Mutations in a nanobody modelled against a Ramlibacter Hpt domain-containing protein

The starting design is a 118-residue nanobody (VHH) that lies across a largely helical face of an Hpt domain-containing protein from Ramlibacter. All structures and binding effects are computational predictions, not experimental measurements. Numbering is sequential along each chain and follows no antibody scheme.

Target: MTQLPPVVPGLDIERGLRQCGGRTPLYQALLRLYLQHSGGFGAELRGALARGDRAAAARMAHTLKGSSAQVGATRIEQLAAELESALRGQARVDDTLAQLAQLEPALSALLAALAPHLAPD

Starting design: EVQLVESGGGLVQAGGSLRLSCAASGSVTRSGPGRWYRQAPGKQRELVASIFDFGATAYVDSVKGRFTISRDNAENTLYLQMNSLKPEDTAVYYCWDWLSGGGPSEYWGQGTQVTVSS

Computed backbone of the complex, before any changes:
């Protein structure tokens, strides 16, 4: 019996656990860190775009992509990858803000789904 | 071409210490988690330690209190300090890094052998 529910929408638990060698306490620690440090992404990215720092915005998206891949947050990983590609390309700021507007609710929903099952360590 | 190069492995007696280093070549920036994995003979590769951009760390229970993952932003190098080594820590150790620099995002080192004799 695990402390996580068997299904969390947007989270590939089997992938995340496999990357941890099936070690549930390690996986839960990684999820806790993800929960603690990912919630500010939208505000931070908007701030970078408002000051014209597109390179910083791309790095923020790249970081979220990596953190999401690590825990198996496959939807967030995909959205962050698309946002990073657009930011490193020639996409208009309005288009990147539209992508962020899709990402933010998905990220918030995932973090809200995780929070009741994870205690601070 | 970006490469991760591990160093610092070797043979050590139980109770001893080793410090593994993982240097990234090229003009790249760390932008995501850094990790150390290990693979013992006949076993699957396992995550040993992870460090996030903001310095938060996580460890597998068997190494907590003995191993410390860290990184040096100025040197763009990931470290694993291994103290109070046990024969059970014998494995090939691999660094994994999430780098920003225009190529692939995920990079693996080639591995460095750590052997702990009883």

The binder's CDR2 rests F52 against target L30 and L33, F54 against target H37, and A56 against target L33. Binder S31 and D53 hydrogen-bond to target T63, and binder R35 and S50 to target Q70. In CDR3, W98 lies on target H62, K65 and G66. From the framework, L47 covers target C20 and L26, while E46 forms a salt bridge with target R23. Each variant is built on the current lead, initially this design, and compared with it.

Variant 1. With R to I at position 30 and A to G at position 56, the predicted association with the target improves. Neither side chain at binder position 30, in CDR1, makes a stable contact. In CDR2, losing the methyl group of A56 leaves only a faint contact with target L33. The contacts do not explain the gain, and neither mutation can be credited alone. Both are carried forward in the new lead.

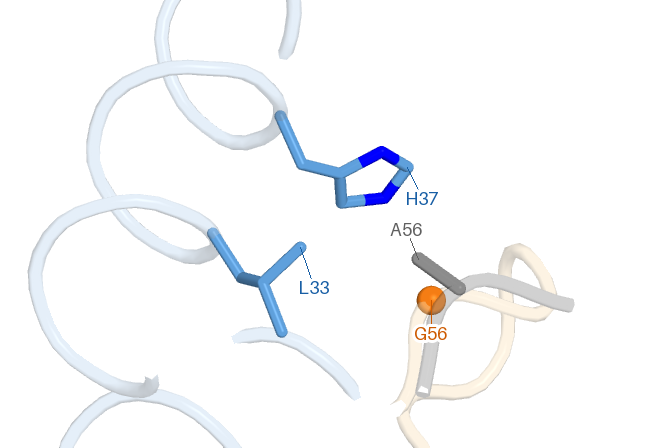
A to G at binder position 56, with the old side chain in gray, the new one in orange, and target L33 and H37 in blue. Dashes in these pictures mark polar contacts in a single prediction; a bond that most other predictions lack is treated as absent in the text.

Variant 2. Changing D to T at position 53, A to I at position 58 and L to T at position 99 probably impairs binding severely. In the lead, binder D53 rests on target T63, A58 lies against target L30, and the backbone of L99 hydrogen-bonds to target H62. The variant has no reliable placement on the target. Isoleucine may crowd the space that alanine occupies, but any of the mutations could be responsible. The lead is unchanged.

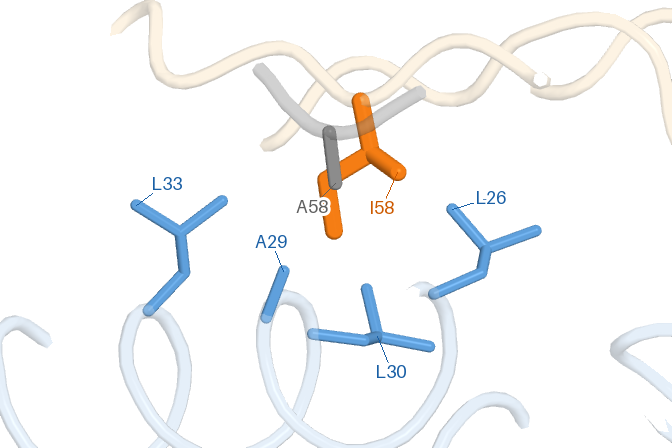
A to I at binder position 58, beside target L26, A29, L30 and L33.

Variant 3. For V to S at position 28 and G to S at position 102, the predicted interface is worse than that of the current lead. These CDR1 and CDR3 positions have no persistent contact with the target before or after. The backbone hydrogen bond from binder S31 to target T63 nevertheless disappears, which suggests an indirect effect on loop shape. Neither serine is kept.

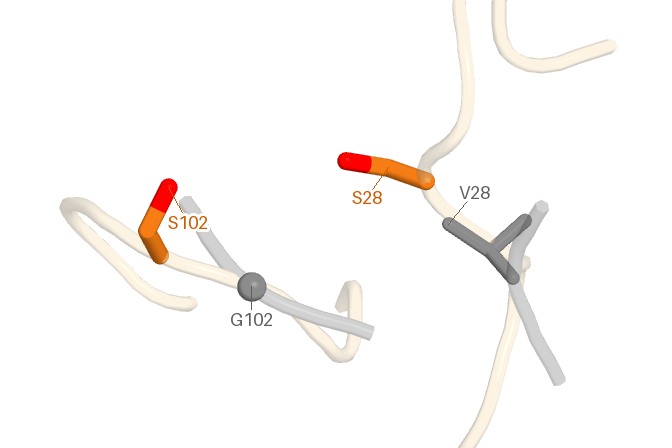
V to S at binder position 28 and G to S at position 102, with no target residue near enough to draw.

Variant 4. Upon changing W to D at position 98 and S to H at position 100, the complex is predicted to form far less readily. The lead's W98 spreads its ring over target H62, K65 and G66 and hydrogen-bonds to H62. Binder S100 also touches that histidine and bonds to target R88. A small, charged aspartate cannot supply tryptophan's broad surface, which may be why no dependable binding mode emerges, although the bulkier histidine could contribute. Both mutations are dropped.

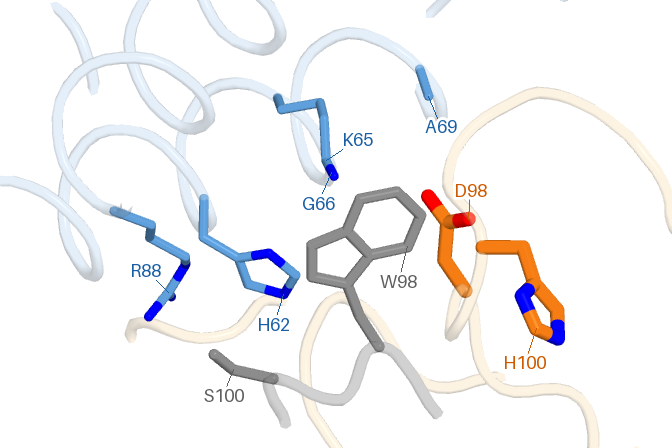
W to D at binder position 98 and S to H at position 100, near target H62, K65, G66, A69 and R88.

Variant 5. If F to I at position 54 and G to W at position 56 are applied, predicted binding falls sharply. In the lead, the ring of binder F54 lies on target L33 and H37, and G56 just grazes L33. The variant cannot be placed with confidence. Isoleucine keeps the hydrophobic character but not the flat ring, and tryptophan adds bulk where there was no side chain, so either may spoil the fit. The lead stays.

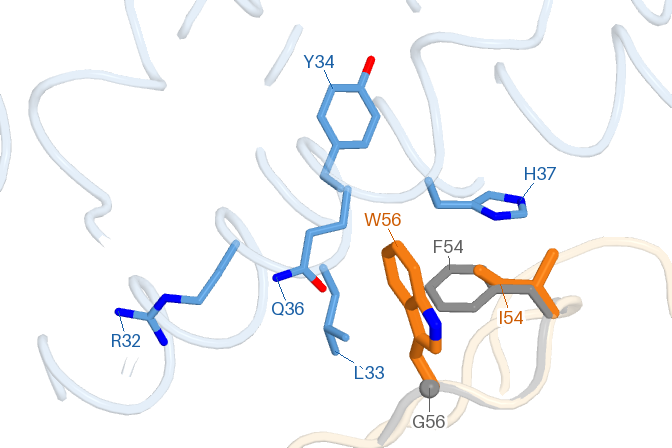
F to I at binder position 54 and G to W at position 56, overlaid on the earlier design's pose near target R32, L33, Y34, Q36 and H37.

Variant 6. With T to Y at position 57 and S to Q at position 100, the modelled association deteriorates greatly. Binder T57 only brushes target L33 in the lead, while S100 lies against target H62 and bonds to R88. Both replacements are larger, and the variant's position on the target is uncertain. Glutamine can still form hydrogen bonds, but its reach may not suit a site that serine already spans. Neither mutation is tested alone, and neither is kept.

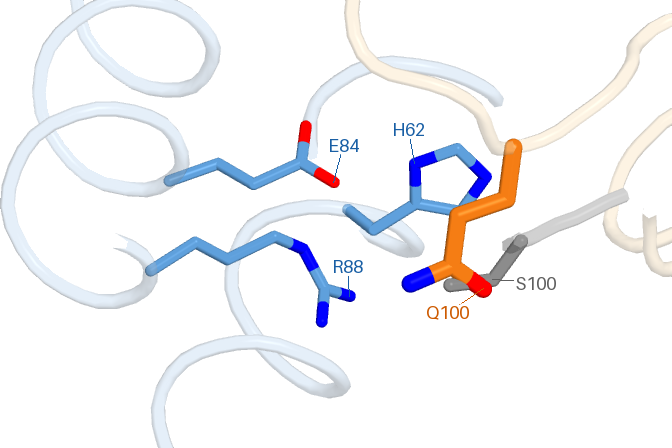
S to Q at binder position 100, near target H62, E84 and R88.

Variant 7. Changing S to Y at position 31 and A to L at position 58 probably weakens binding by a wide margin. The lead's S31 bonds to target T63 through both backbone and side chain, and its A58 sits on target L30. No trustworthy complex is obtained. Tyrosine holds its hydroxyl much farther out than serine, and leucine needs more room than alanine, so crowding at either site is plausible. The variant is discarded.

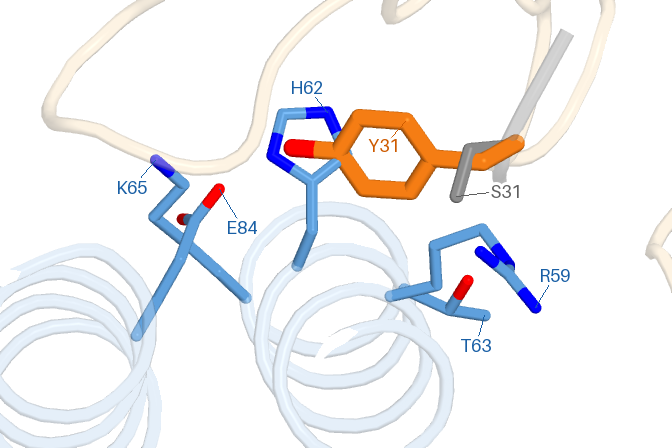
S to Y at binder position 31, overlaid on the earlier design's pose near target R59, H62, T63, K65 and E84.

Variant 8. For G to T at position 32, F to N at position 54 and T to M at position 57, the predicted interface is far worse than the lead's. Binder G32 and T57 make only glancing contacts, with target T63 and L33 respectively, whereas F54 covers target L33 and H37. The variant lacks a well-defined placement. Exchanging the ring for a small polar amide is a plausible cause, though threonine could also restrict a backbone that glycine leaves flexible. The lead is retained.

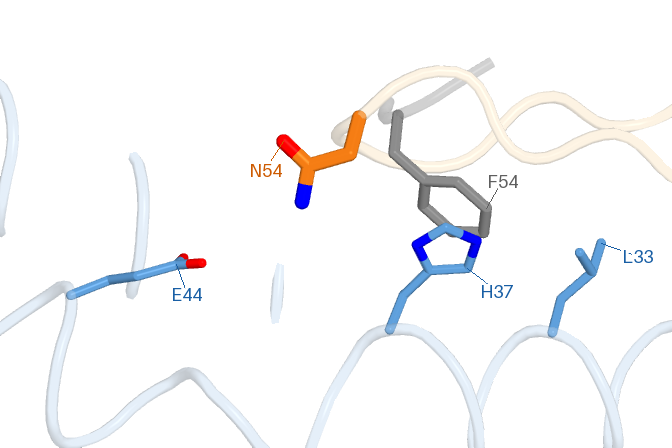
F to N at binder position 54, near target L33, H37 and E44.

Variant 9. Upon changing P to R at position 33 and Y to R at position 59, the complex is expected to form less readily. Binder R33 keeps proline's contacts with target G66 and Q70 but not S67, and position 59 still only skims target L26. The binder shifts, gaining hydrogen bonds from Y37 to the target Q19 backbone, from R35 to the target Q70 backbone, and from its I51 backbone to Q70. Binder S31 lets go of target T63, and R35 stops resting on Q70. The new bonds apparently do not compensate, and the arginines are dropped.

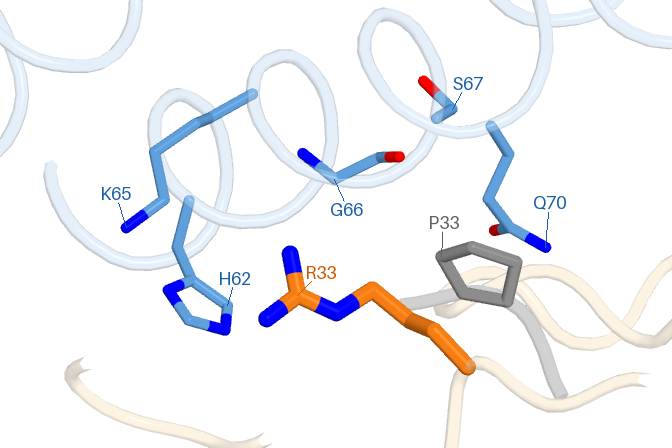
P to R at binder position 33, near target H62, K65, G66, S67 and Q70.

Variant 10. If F to I at position 52 and G to E at position 56 are introduced, predicted binding drops steeply. The lead's F52 spans target L33, S67 and Q70, and the variant yields no credible arrangement. Isoleucine may be too short to bridge those residues, while glutamate would bring a charge close to the hydrophobic target L33. The two effects cannot be separated, and the lead stands.

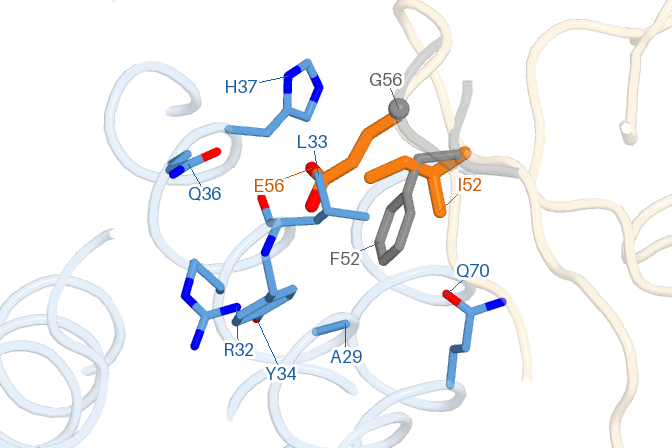
F to I at binder position 52 and G to E at position 56, overlaid on the earlier design's pose near target A29, R32, L33, Y34, Q36, H37 and Q70.

Variant 11. With T to S at position 29 and P to R at position 104, the predicted association improves greatly. Neither binder position engages the target consistently, before or after, so the contacts offer no explanation. Removing proline's backbone constraint could let CDR3 settle differently, but this is conjecture, and the CDR1 serine may matter too. Both mutations enter the lead.

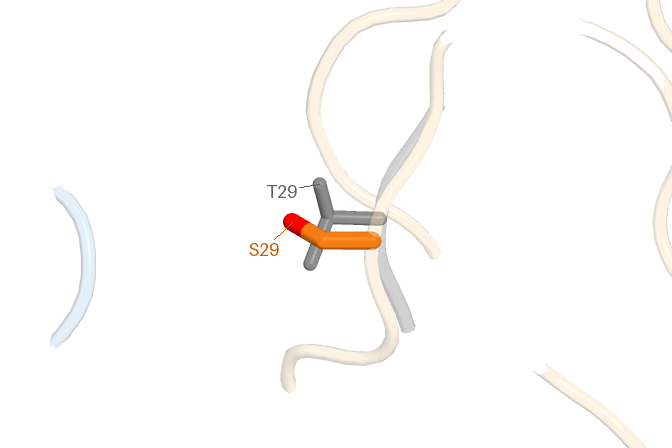
T to S at binder position 29, with no target residue near enough to draw.

Variant 12. Changing G to A at position 34 and A to V at position 58 probably impairs binding substantially. Binder position 34 stays clear of the target. Valine at 58 turns alanine's light contact with target L26, A29, L30 and L33 into firm packing on L26, A29 and L30, but binder F52 loses its contact with target S67. A closer hydrophobic fit at one position thus does not ensure a better predicted complex. The lead is unchanged.

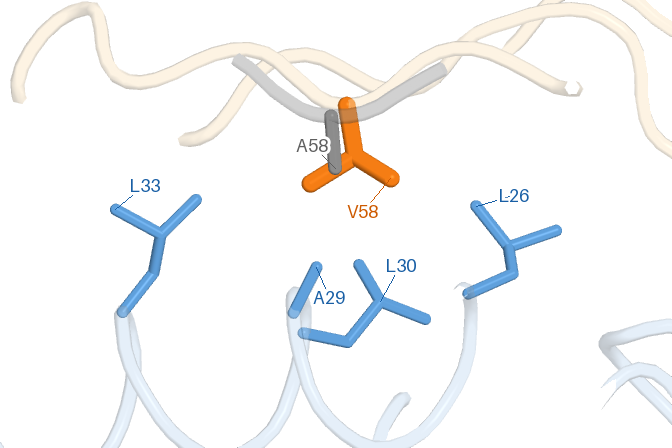
A to V at binder position 58, beside target L26, A29, L30 and L33.

Variant 13. For S to E at position 31 and D to E at position 53, the predicted interface is poorer than the lead's. Binder E31 forms salt bridges with target R59 and R88 and keeps its backbone bond to target T63, but loses serine's side-chain bond. Binder E53 still rests on T63 and adds a hydrogen bond to it. Meanwhile, binder S100 trades its bond to target R88 for contact with H62. The new charge pairs may not repay the cost of ordering and desolvating long side chains. Neither glutamate is kept.

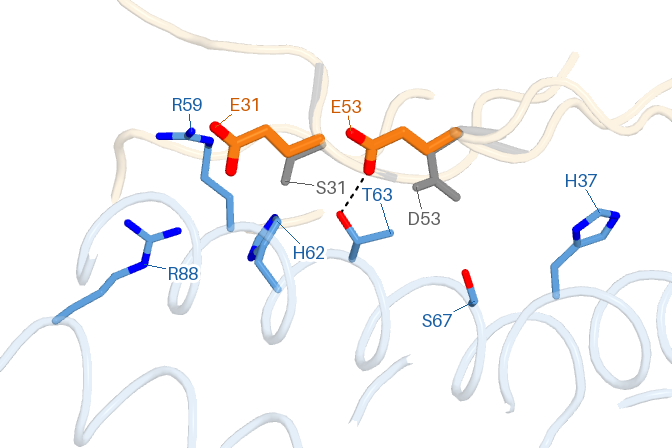
S to E at binder position 31 and D to E at position 53, near target H37, R59, H62, T63, S67 and R88.

Variant 14. Upon changing G to A at position 34, A to V at position 58 and S to G at position 105, the complex is predicted to form more readily. Binder V58 again packs against target L26, A29 and L30, A34 now grazes target Q70, and G105 gives up serine's faint contact with target H62 and K65. The binder shifts: Y37 bonds to the target Q19 backbone, the I51 backbone bonds to target Q70, and F52 reaches target V71. Binder S31 releases target T63, and P33 leaves target G66. Only G105 distinguishes this variant from variant 12, so it accounts for the reversal in this background, perhaps by letting CDR3 accommodate the shift. All three mutations are carried forward.

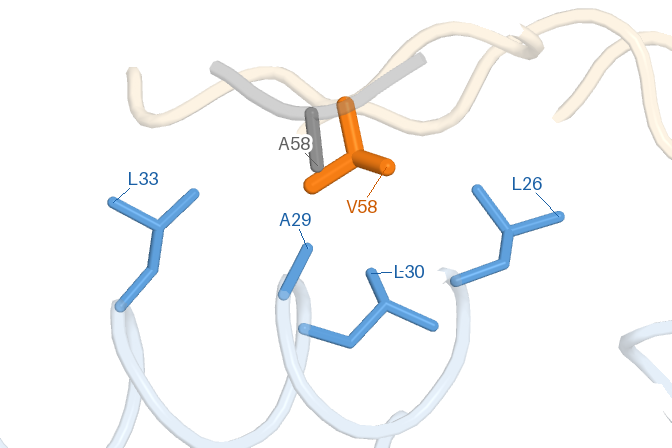
A to V at binder position 58, shown with target L26, A29, L30 and L33.

Variant 15. If I to G at position 30 and F to T at position 54 are applied, predicted binding goes down. In the current lead, binder I30 lies on target H62 and K65, contacts that glycine loses. Binder T54 touches and hydrogen-bonds to target H37 but abandons phenylalanine's contacts with target L33, T63 and S67. The binder moves, regaining its S31 and P33 contacts while losing the Y37 and I51 bonds and F52's hold on target L30. Reduced hydrophobic coverage at either mutated site may be the cause. The lead is kept.

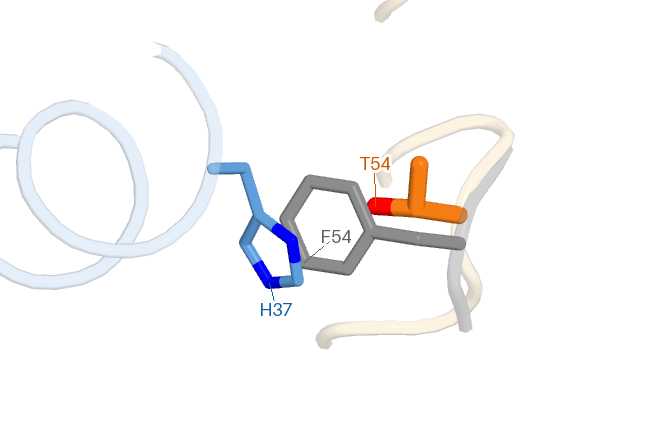
F to T at binder position 54 near target H37, with the old binder overlaid on the new pose.

Variant 16. With I to R at position 30 and V to A at position 58, both starting residues, the modelled association deteriorates sharply. Binder R30 makes no lasting contact, possibly because its charge is unwelcome near target K65, and A58 only brushes the patch that valine fills. The binder shifts, recovering earlier contacts through S31, P33 and R35 but losing the Y37 and I51 bonds and F52's contact with target S67. I30, V58 or both therefore appear to support the lead's orientation, and both are retained.

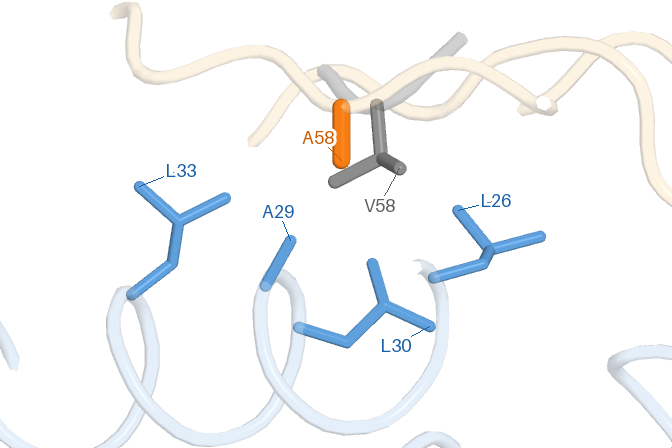
V to A at binder position 58, beside target L26, A29, L30 and L33.

The best design overall is variant 14, which carries S29, I30, A34, G56, V58, R104 and G105. It is predicted to bind far better than the starting design, and its interface is modelled with confidence.

Final design: EVQLVESGGGLVQAGGSLRLSCAASGSVSISGPARWYRQAPGKQRELVASIFDFGGTVYVDSVKGRFTISRDNAENTLYLQMNSLKPEDTAVYYCWDWLSGGGRGEYWGQGTQVTVSS

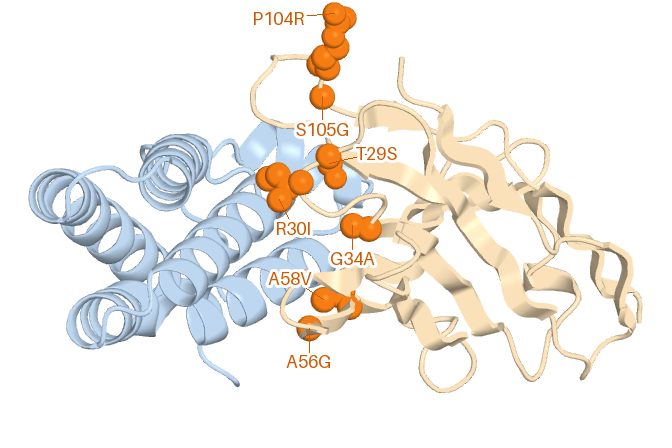
The whole final complex, with the target in pale blue, the binder in pale orange, and side chains that differ from the start as orange spheres.

For this target, the predictions favor a hydrophobic CDR2 face. Binder F52 covers target L30, L33, S67, Q70 and V71, and binder F54 covers target L33, H37, T63 and S67. Valine at binder position 58 fits target L26, A29 and L30, though it appears in an improved variant only alongside A34 and G105. Hydrophobic side chains also suit the flanks, with binder I30 on target H62 and K65, L47 on target L26, and W98 now on target R15 and A69.

Polar contacts complete the modelled interface. Binder R35 and the I51 backbone bond to target Q70, binder Y37 and E106 to target Q19, and binder S100 to target E77, while binder E46 pairs with target R23.

The predictions argue against giving up the aromatic rings at binder positions 52, 54 and 98, enlarging positions 31, 56, 57 and 100, or going beyond valine at 58. These cautions are tentative, because every such mutation came with others. Added salt bridges or hydrogen bonds do not guarantee a predicted gain, whereas loop residues without direct contact, such as S29 with R104, or G105, can accompany a clear one.